The target is a DUF3293 domain-containing protein from Acetobacteraceae.

Target sequence: MNTVRPPSPAARSAYVRSLYRAPGLRVRIGRRPCGWPLPGRSIVLLSACNPAGVRLPDDVNAHRMGLLEDALRNVPHLLGEGRLGQWSEALFAAAMPLAPACRLARRFGQNAVVALRPGRAAFLVWLA

Starting minibinder sequence: MTKEEIKEIAKEVIEILKNPSLSTEEKLKKGKELIKYILSNVDPEEHPYALFLAESILSVLDEAEESGDEEAFEVVIELLERLIQ

Structure prediction before any mutation:
């Protein structure tokens, strides 16, 4: 049974405090992105790893990221990560509109995505 | 504020965003006023997830106002539907 459960307030705080990065891109929630390595004016950070914040084995997460990358086959994207202390999670930075990115992230059971616009503070879009 | 009151406000915002008689500017103004009302009146210890969703909704509406991105309303409606559940 793959039921998504509401994450704790502590889990949301972890997303907000994390450093997100990909080649040519560094992001913190509430700060303007450093770098803009993809075309267009909309980048979304999204993952397929660890649905609902439940840690899964690395090989399962790698398979899930492969499925997400296939879904992004016509979308410019870069492999990156989110990091807070010892915690690390793979993600993609994808040049796509926010709405389809949110729907895609929900398909992979994700609690949130990070939305980027040039020159504006990055913000968290809570999905759970 | 009660969960039922939050749900009723969320339904009202959905109706506003789907109302073809309102301009985009009117939808944004009315929608943001109601979401700010939730943010000002929700006890964060009682309804933390409603607070998280409302904060995201306001952020998306602010970006929609700046960018004119019509898909933003689809995102907001999806988040409001979560708030109703």
């Amino acid at each position: 049974m793959n039921t998504v459960r509401p994450p704790s307030p502590a889990a949301r705080s972890a997303y907000v405090r994390s450093l997100y990065r990909a080649p040519g891109l560094r992001v913190r929630i509430g700060r303007r992105p450093c770098g803009w390595p993809l075309p267009g004016r909309s980048i979304v950070l999204l993952s397929a790893c660890n649905p609902a914040g439940v840690r899964l084995p690395d090989d399962v997460n790698a398979h899930r990221m492969g499925l997400l990358e296939d879904a992004l086959r016509n979308v410019p994207h870069l492999l990156g990560e989110g990091r807070l202390g010892q915690w690390s999670e793979a993600l993609f930075a994808a040049a796509m509109p926010l709405a389809p990115a949110c729907r895609l992230a929900r398909r992979f059971g994700q609690n949130a995505v990070v939305a980027l616009r040039p020159g504006r503070a990055a913000f968290l879009v809570w999905l759970a | 504020m009660t969960k039922e009151e939050i749900k009723e406000i969320a339904k009202e915002v959905i109706e506003i965003l789907k109302n073809p008689s309102l301009s985009t500017e009117e939808k944004l103004k009315k929608g943001k006023e109601l979401i700010k009302y939730i943010l000002s009146n929700v006890d964060p210890e009682e309804h933390p997830y409603a607070l998280f969703l409302a904060e995201s909704i306001l952020s998306v509406l602010d970006e929609a106002e700046e960018s004119g991105d019509e898909e933003a309303f689809e995102v907001v409606i999806e988040l409001l539907e979560r708030l109703i559940q």

All structures and binding outcomes described here are computed predictions, not measurements.

## Step 1: Position 63

How would binding shift if we change the binder's Glu63 to Tyr?

Result: It is predicted to strengthen greatly, and Tyr63 is carried forward.

On helix 3, Glu63 lies against the target's Arg117 and Phe123 and forms a salt bridge with Arg120. Tyrosine gives up that bridge but keeps the other contacts, reaches target Leu98, and hydrogen-bonds to Ser42 and the Leu98 backbone. A large ring with a polar tip seems to suit this partly greasy site. Elsewhere, binder Glu66, Glu71 and Glu78 gain salt bridges, while Glu55 loses its own.

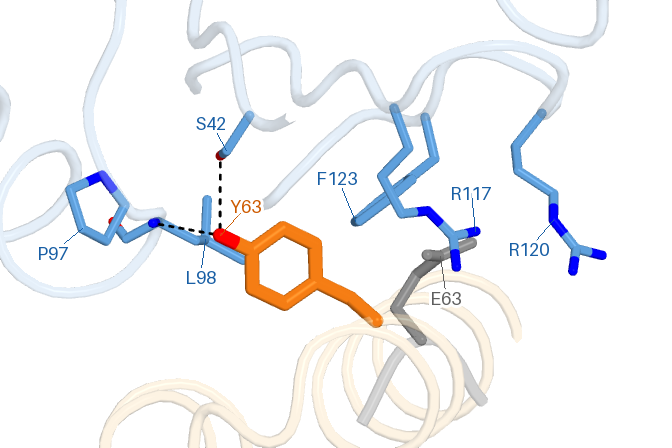
Glu63 to Tyr, with the old side chain gray, the new one orange, and target residues including Ser42, Leu98, Arg117 and Phe123 blue. Each close-up shows one of several predicted models, with close polar atoms joined by dashes; the text goes by what most predictions agree on, which may be fewer bonds.

## Step 2: Position 72

How does changing Ala72 to Met alter the way the binder recognises the target?

Result: Predicted recognition worsens sharply, so Ala72 stays.

From helix 4, alanine only grazes target Ala99, whereas methionine presses against both Leu98 and Ala99. Meanwhile, binder Val60 loses Leu98, and binder Glu74 loses its salt bridge to Arg103. The extra bulk may crowd out existing interactions.

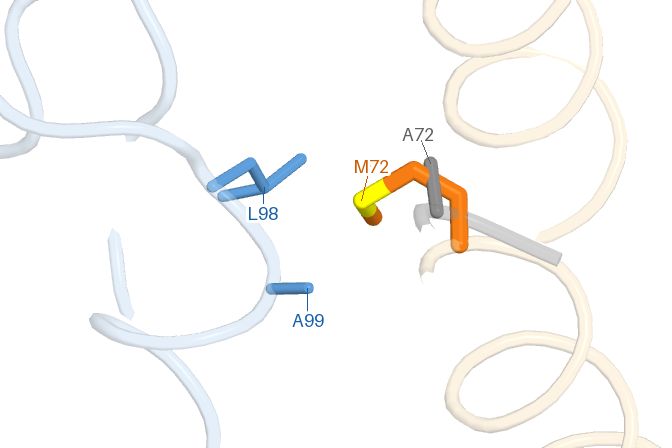
Ala72 to Met, beside target Leu98 and Ala99.

## Step 3: Positions 52 and 63

Where does a variant with Phe52 to Trp and Tyr63 to Phe stand against the best design so far?

Result: Far behind in predicted binding. Neither change is kept.

On helix 3, Trp52 stays against target Arg12 but leaves Leu124 and Trp126 for Pro7, Ser8 and Pro9. Phe63 retains the ring contacts but, lacking a hydroxyl, loses the hydrogen bonds to target Ser42 and Leu98. This step alone cannot divide the blame.

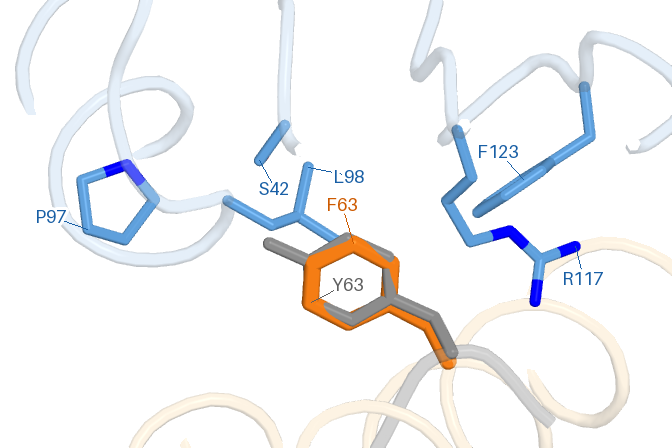
Tyr63 to Phe, among target Ser42, Leu98, Arg117 and Phe123.

## Step 4: Positions 52 and 78

Is there any binding penalty from Phe52 to Tyr together with Glu78 to Asp?

Result: None; the prediction is a gain, and both changes are kept.

Tyr52 still meets target Arg12 and Trp126, and exchanges Leu124 for Pro7 and Pro9. On helix 4, the shorter Asp78 preserves the salt bridge to target Arg106. Aromatic rings often sit well against prolines, which may help here, but neither change is tested alone.

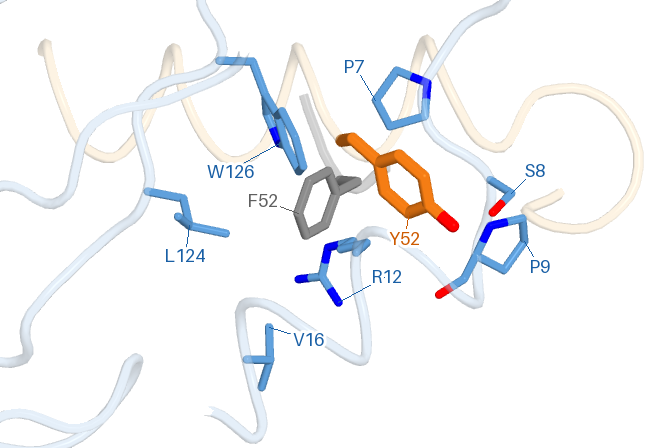
Phe52 to Tyr, with target Pro7, Pro9, Arg12, Leu124 and Trp126.

## Step 5: Position 82

Would changing Arg82 to Lys let the binder outcompete the best design so far?

Result: Plausibly not; they are predicted to be evenly matched, and Arg82 remains.

Both side chains reach from helix 4 to touch target Ala128 and hydrogen-bond to the Leu127 backbone. Lysine also leans on Leu127 and avoids arginine's close approach to target Arg106. It is still positive, however, and perhaps too similar to make a difference.

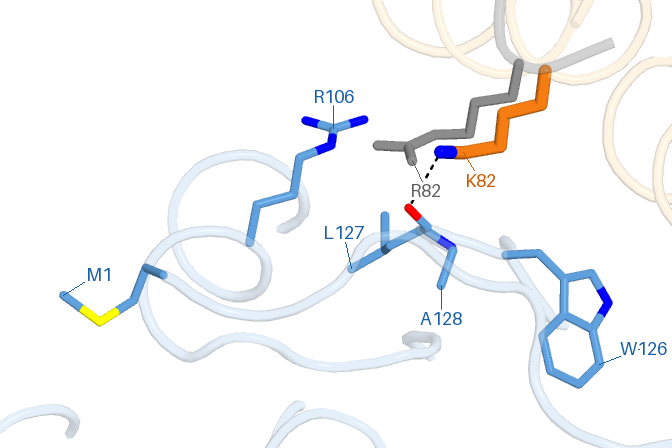
Arg82 to Lys, near target Arg106, Leu127 and Ala128.

## Step 6: Position 63

What do you predict Tyr63 to Phe, on its own, does to complex formation?

Result: Complex formation is predicted to be strongly disfavoured. Tyr63 stays.

The ring still rests against target Leu98, Arg117 and Phe123, but the hydrogen bonds to Ser42 and the Leu98 backbone disappear. Because only the hydroxyl is removed, we can infer that these bonds supply much of tyrosine's advantage. Their loss could also account for step 3.

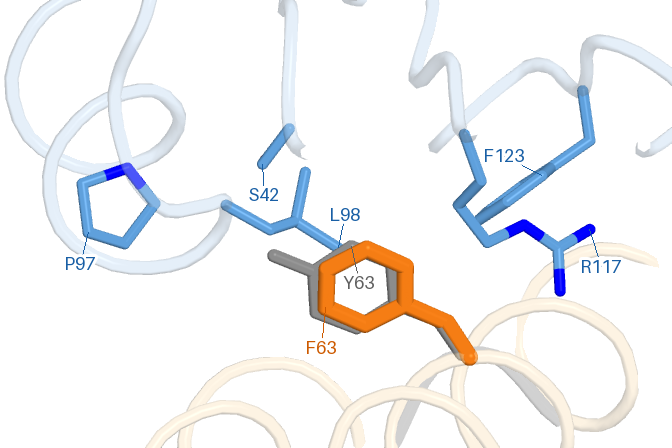
Tyr63 to Phe, with target Ser42, Pro97, Leu98, Arg117 and Phe123.

## Step 7: Positions 59 and 62

How would binding shift if the binder took on Ser59 to Asp and Asp62 to Asn?

Result: No real shift is predicted, and the pair is set aside.

Together, these changes move a negative charge about one turn along helix 3. Asp59 touches target Phe123 as serine does, and Asn62, like aspartate, only skims target Arg117. The charge finds a salt bridge in neither place, which may be why moving it matters little.

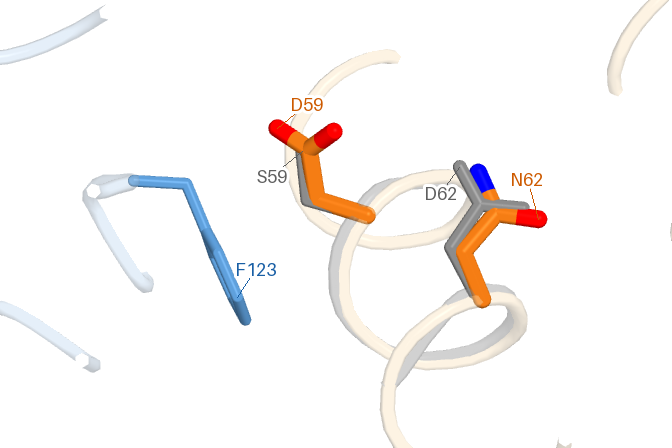
Ser59 to Asp and Asp62 to Asn, shown with target Phe123.

## Step 8: Positions 53 and 63

How do Leu53 to Ser and Tyr63 to Met affect recognition of the target?

Result: Modelled recognition becomes much worse, so both are dropped.

Position 53, on helix 3, makes only glancing contact with either side chain. Met63 reaches target Arg117, Arg120 and Phe123, but loses contact with Leu98 along with tyrosine's hydrogen bonds. Given step 6, position 63 is the likelier cause, although Ser53 may contribute.

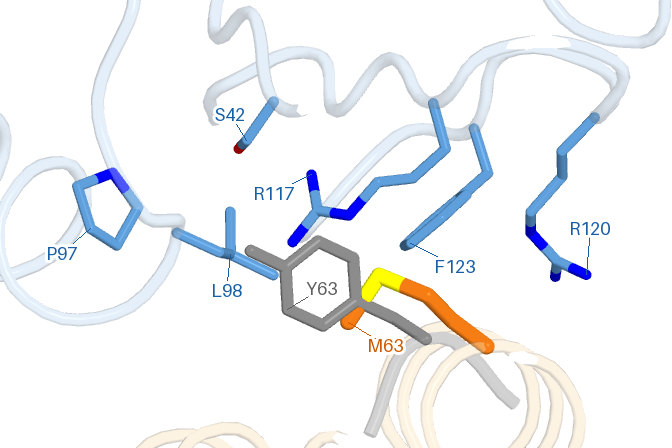
Tyr63 to Met, among target Ser42, Leu98, Arg117, Arg120 and Phe123.

## Step 9: Positions 52 and 63

Where do Tyr52 to Phe and Tyr63 to Phe leave the binder relative to the best design so far?

Result: A long way behind, by prediction. Both tyrosines stay.

Phe52 holds on to target Arg12 and Trp126 but lets go of Pro7 and Pro9. Phe63 again cannot hydrogen-bond to target Ser42 or Leu98. That change is very costly by itself, so we learn little about position 52.

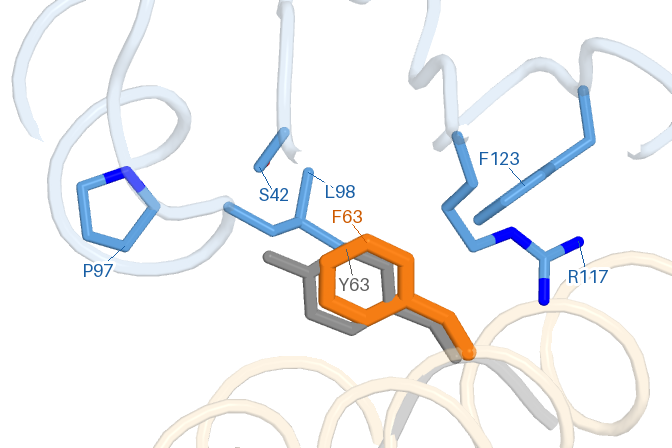
Tyr63 to Phe, beside target Ser42, Leu98, Arg117 and Phe123.

## Step 10: Positions 49 and 82

Does the binder pay a penalty for Tyr49 to Arg and Arg82 to Leu?

Result: No, predicted binding improves, and both changes go forward.

On helix 3, Arg49 keeps contact with target Pro6 but not Pro7. Leu82 stays against target Ala128, gives up the hydrogen bond to Leu127, and removes a positive charge from beside target Arg106. Binder Tyr52 also gains a hydrogen bond to the Ala128 backbone. Removing the charge altogether, which lysine does not do, may help, but the gain belongs to the pair.

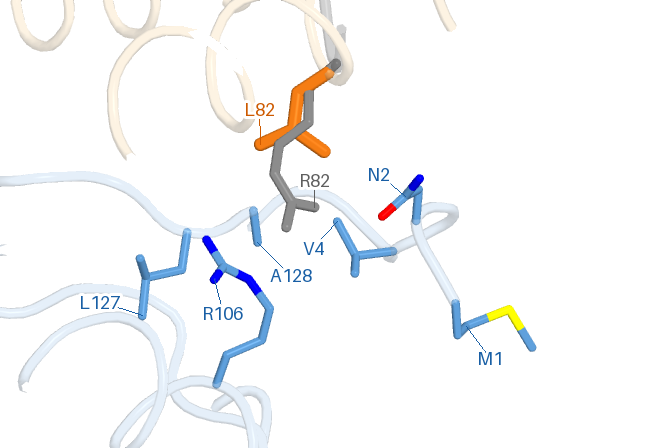
Arg82 to Leu, with target Val4, Arg106, Leu127 and Ala128.

## Step 11: Positions 49 and 59

Would a variant with Arg49 to Gln and Ser59 to Ala beat the best design so far to the target?

Result: Probably not; they look evenly matched in the prediction, and neither change is adopted.

Gln49 still touches target Pro6, and Ala59 still touches target Phe123. These contacts appear to need neither arginine's charge nor serine's hydroxyl.

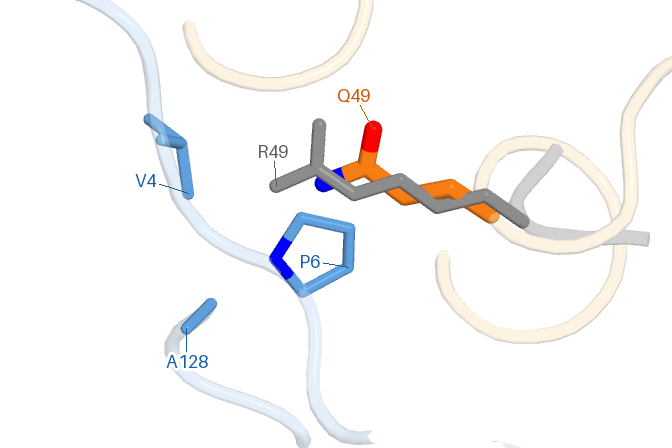
Arg49 to Gln, near target Val4, Pro6 and Ala128.

## Step 12: Position 52

What effect would you expect Tyr52 to Glu to have on complex formation?

Result: It is predicted to be essentially unaffected. Tyr52 is retained.

Glutamate loses the ring's contacts with target Pro7 and Trp126 and the hydrogen bond to Ala128, but forms a salt bridge with Arg12. Binder Arg49 takes over bonding to the Ala128 backbone, and binder Leu53 settles against Trp126. The gains and losses seem to cancel.

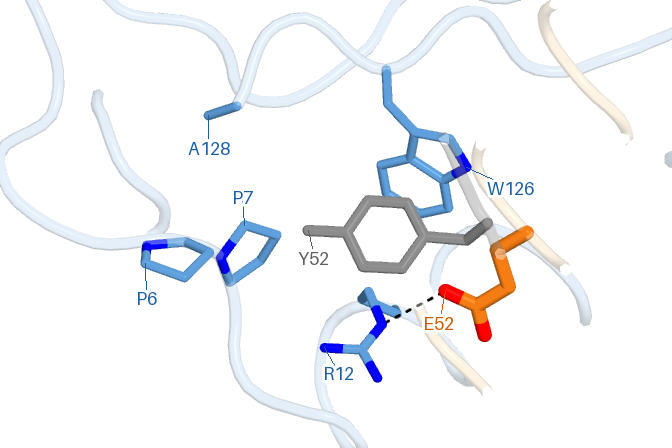
Tyr52 to Glu, with target Pro7, Arg12, Trp126 and Ala128.

## Step 13: Positions 66 and 79

Which way would binding move with Glu66 to Asp and Leu79 to Lys?

Result: It is expected to stay about the same, so neither is carried forward.

On helix 3, the shorter Asp66 keeps the salt bridge to target Arg120 but loses the one to Arg117. On helix 4, Lys79 stays against target Trp126 and adds a hydrogen bond to its backbone. One change may offset the other, or both may matter little.

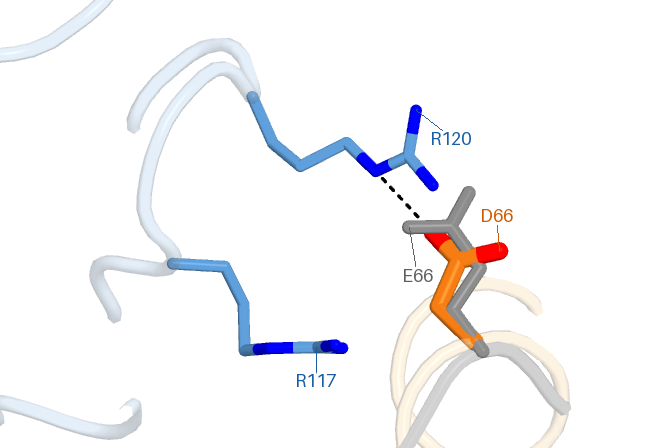
Glu66 to Asp, beside target Arg117 and Arg120.

## Step 14: Position 63

What does Tyr63 to Gln do to the binder's recognition of the target?

Result: Computed recognition worsens greatly, and Tyr63 remains.

Glutamine touches target Leu98 and Arg117 but loses Phe123. Although its amide can form hydrogen bonds, it does not reproduce tyrosine's bonds to Ser42 and the Leu98 backbone. The site apparently needs a polar group held in the right place, which a long, rigid ring allows.

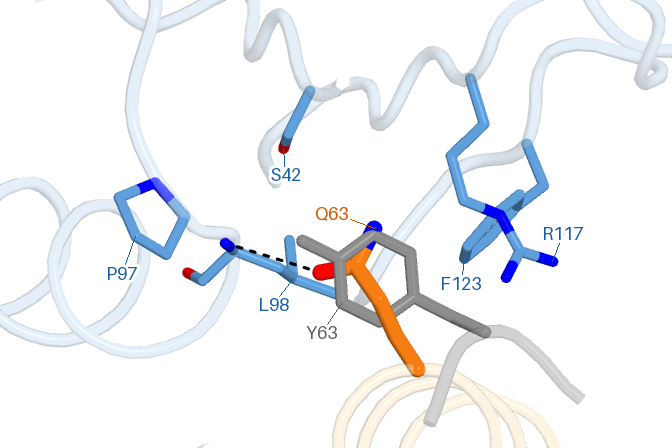
Tyr63 to Gln, among target Ser42, Leu98, Arg117 and Phe123.

## Step 15: Positions 69 and 82

Where would you place a variant with Asp69 to Pro and Leu82 to Ser, relative to the best design so far?

Result: Behind it in predicted binding. Both changes are discarded.

Asp69, in a binder loop, only brushes target Pro97 and Leu98, and proline makes no lasting contact. Ser82 loses leucine's hold on target Ala128. Binder Tyr63 also loses its bond to the Leu98 backbone, and binder Glu71 its salt bridge to Arg103. Proline may reshape the loop, or serine may be too small; the pair leaves this open.

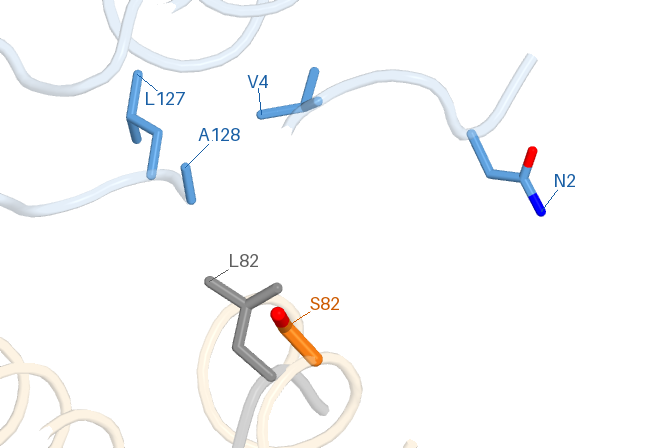
Leu82 to Ser, near target Asn2, Val4, Leu127 and Ala128.

## Step 16: Positions 78 and 79

Is there a binding cost to Asp78 to Leu combined with Leu79 to Gln?

Result: No, there is a predicted benefit, and both changes are kept.

Leu78 gives up the salt bridge to target Arg106 but still lies against that residue and now reaches Leu127. Gln79 trades leucine's nonpolar contact with target Trp126 for a hydrogen bond to its backbone. Binder Arg49 also gains a bond to the target's Val4 backbone. The pair may better match the greasy side chains and exposed backbone here, though neither change can take sole credit.

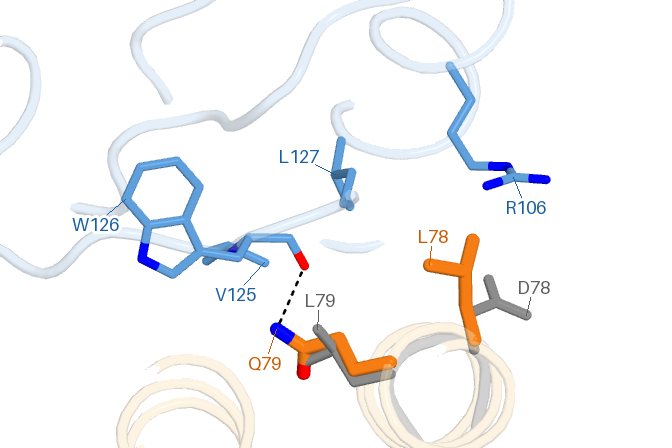
Asp78 to Leu and Leu79 to Gln, with target Arg106, Val125, Trp126 and Leu127.

## What does this target want from a binder?

The best design overall combines steps 1, 4, 10 and 16. It differs from the start at Arg49, Tyr52, Tyr63, Leu78, Gln79 and Leu82, and is predicted to bind far better, with a confidently modelled interface.

Final sequence: MTKEEIKEIAKEVIEILKNPSLSTEEKLKKGKELIKYILSNVDPEEHPRALYLAESILSVLDYAEESGDEEAFEVVILQLELLIQ

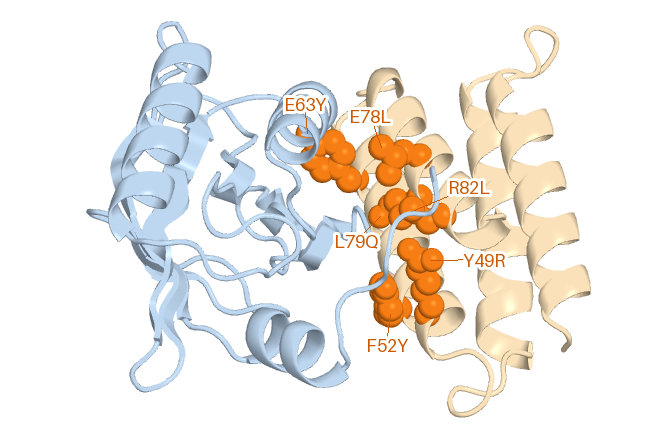
The final complex, with the target pale blue, the binder pale orange, and side chains that differ from the start as orange spheres.

Above all, the predictions favour tyrosine at binder position 63, with its ring against target Leu98, Arg117 and Phe123 and its hydroxyl bonded to Ser42 and the Leu98 backbone. Other helix 3 positions look more tolerant: 52 accepts tyrosine or glutamate beside target Arg12, 49 accepts arginine or glutamine, and 59 accepts serine, alanine or aspartate.

On helix 4, the predictions favour leucines at 78 and 82, against the target's C-terminal residues, and a hydrogen-bonding side chain at 79 for the Trp126 backbone, although all this evidence comes from paired changes. In the final model, the binder's acidic residues at 66, 71 and 74 pair with target arginines, its Ser56 bonds to the target backbone, and its Val60 and Val75 supply nonpolar contact, though no step isolates their value.

The predictions argue against replacing Tyr63, even with phenylalanine, against bulky methionine at 72, and against combining proline at 69 with serine at 82.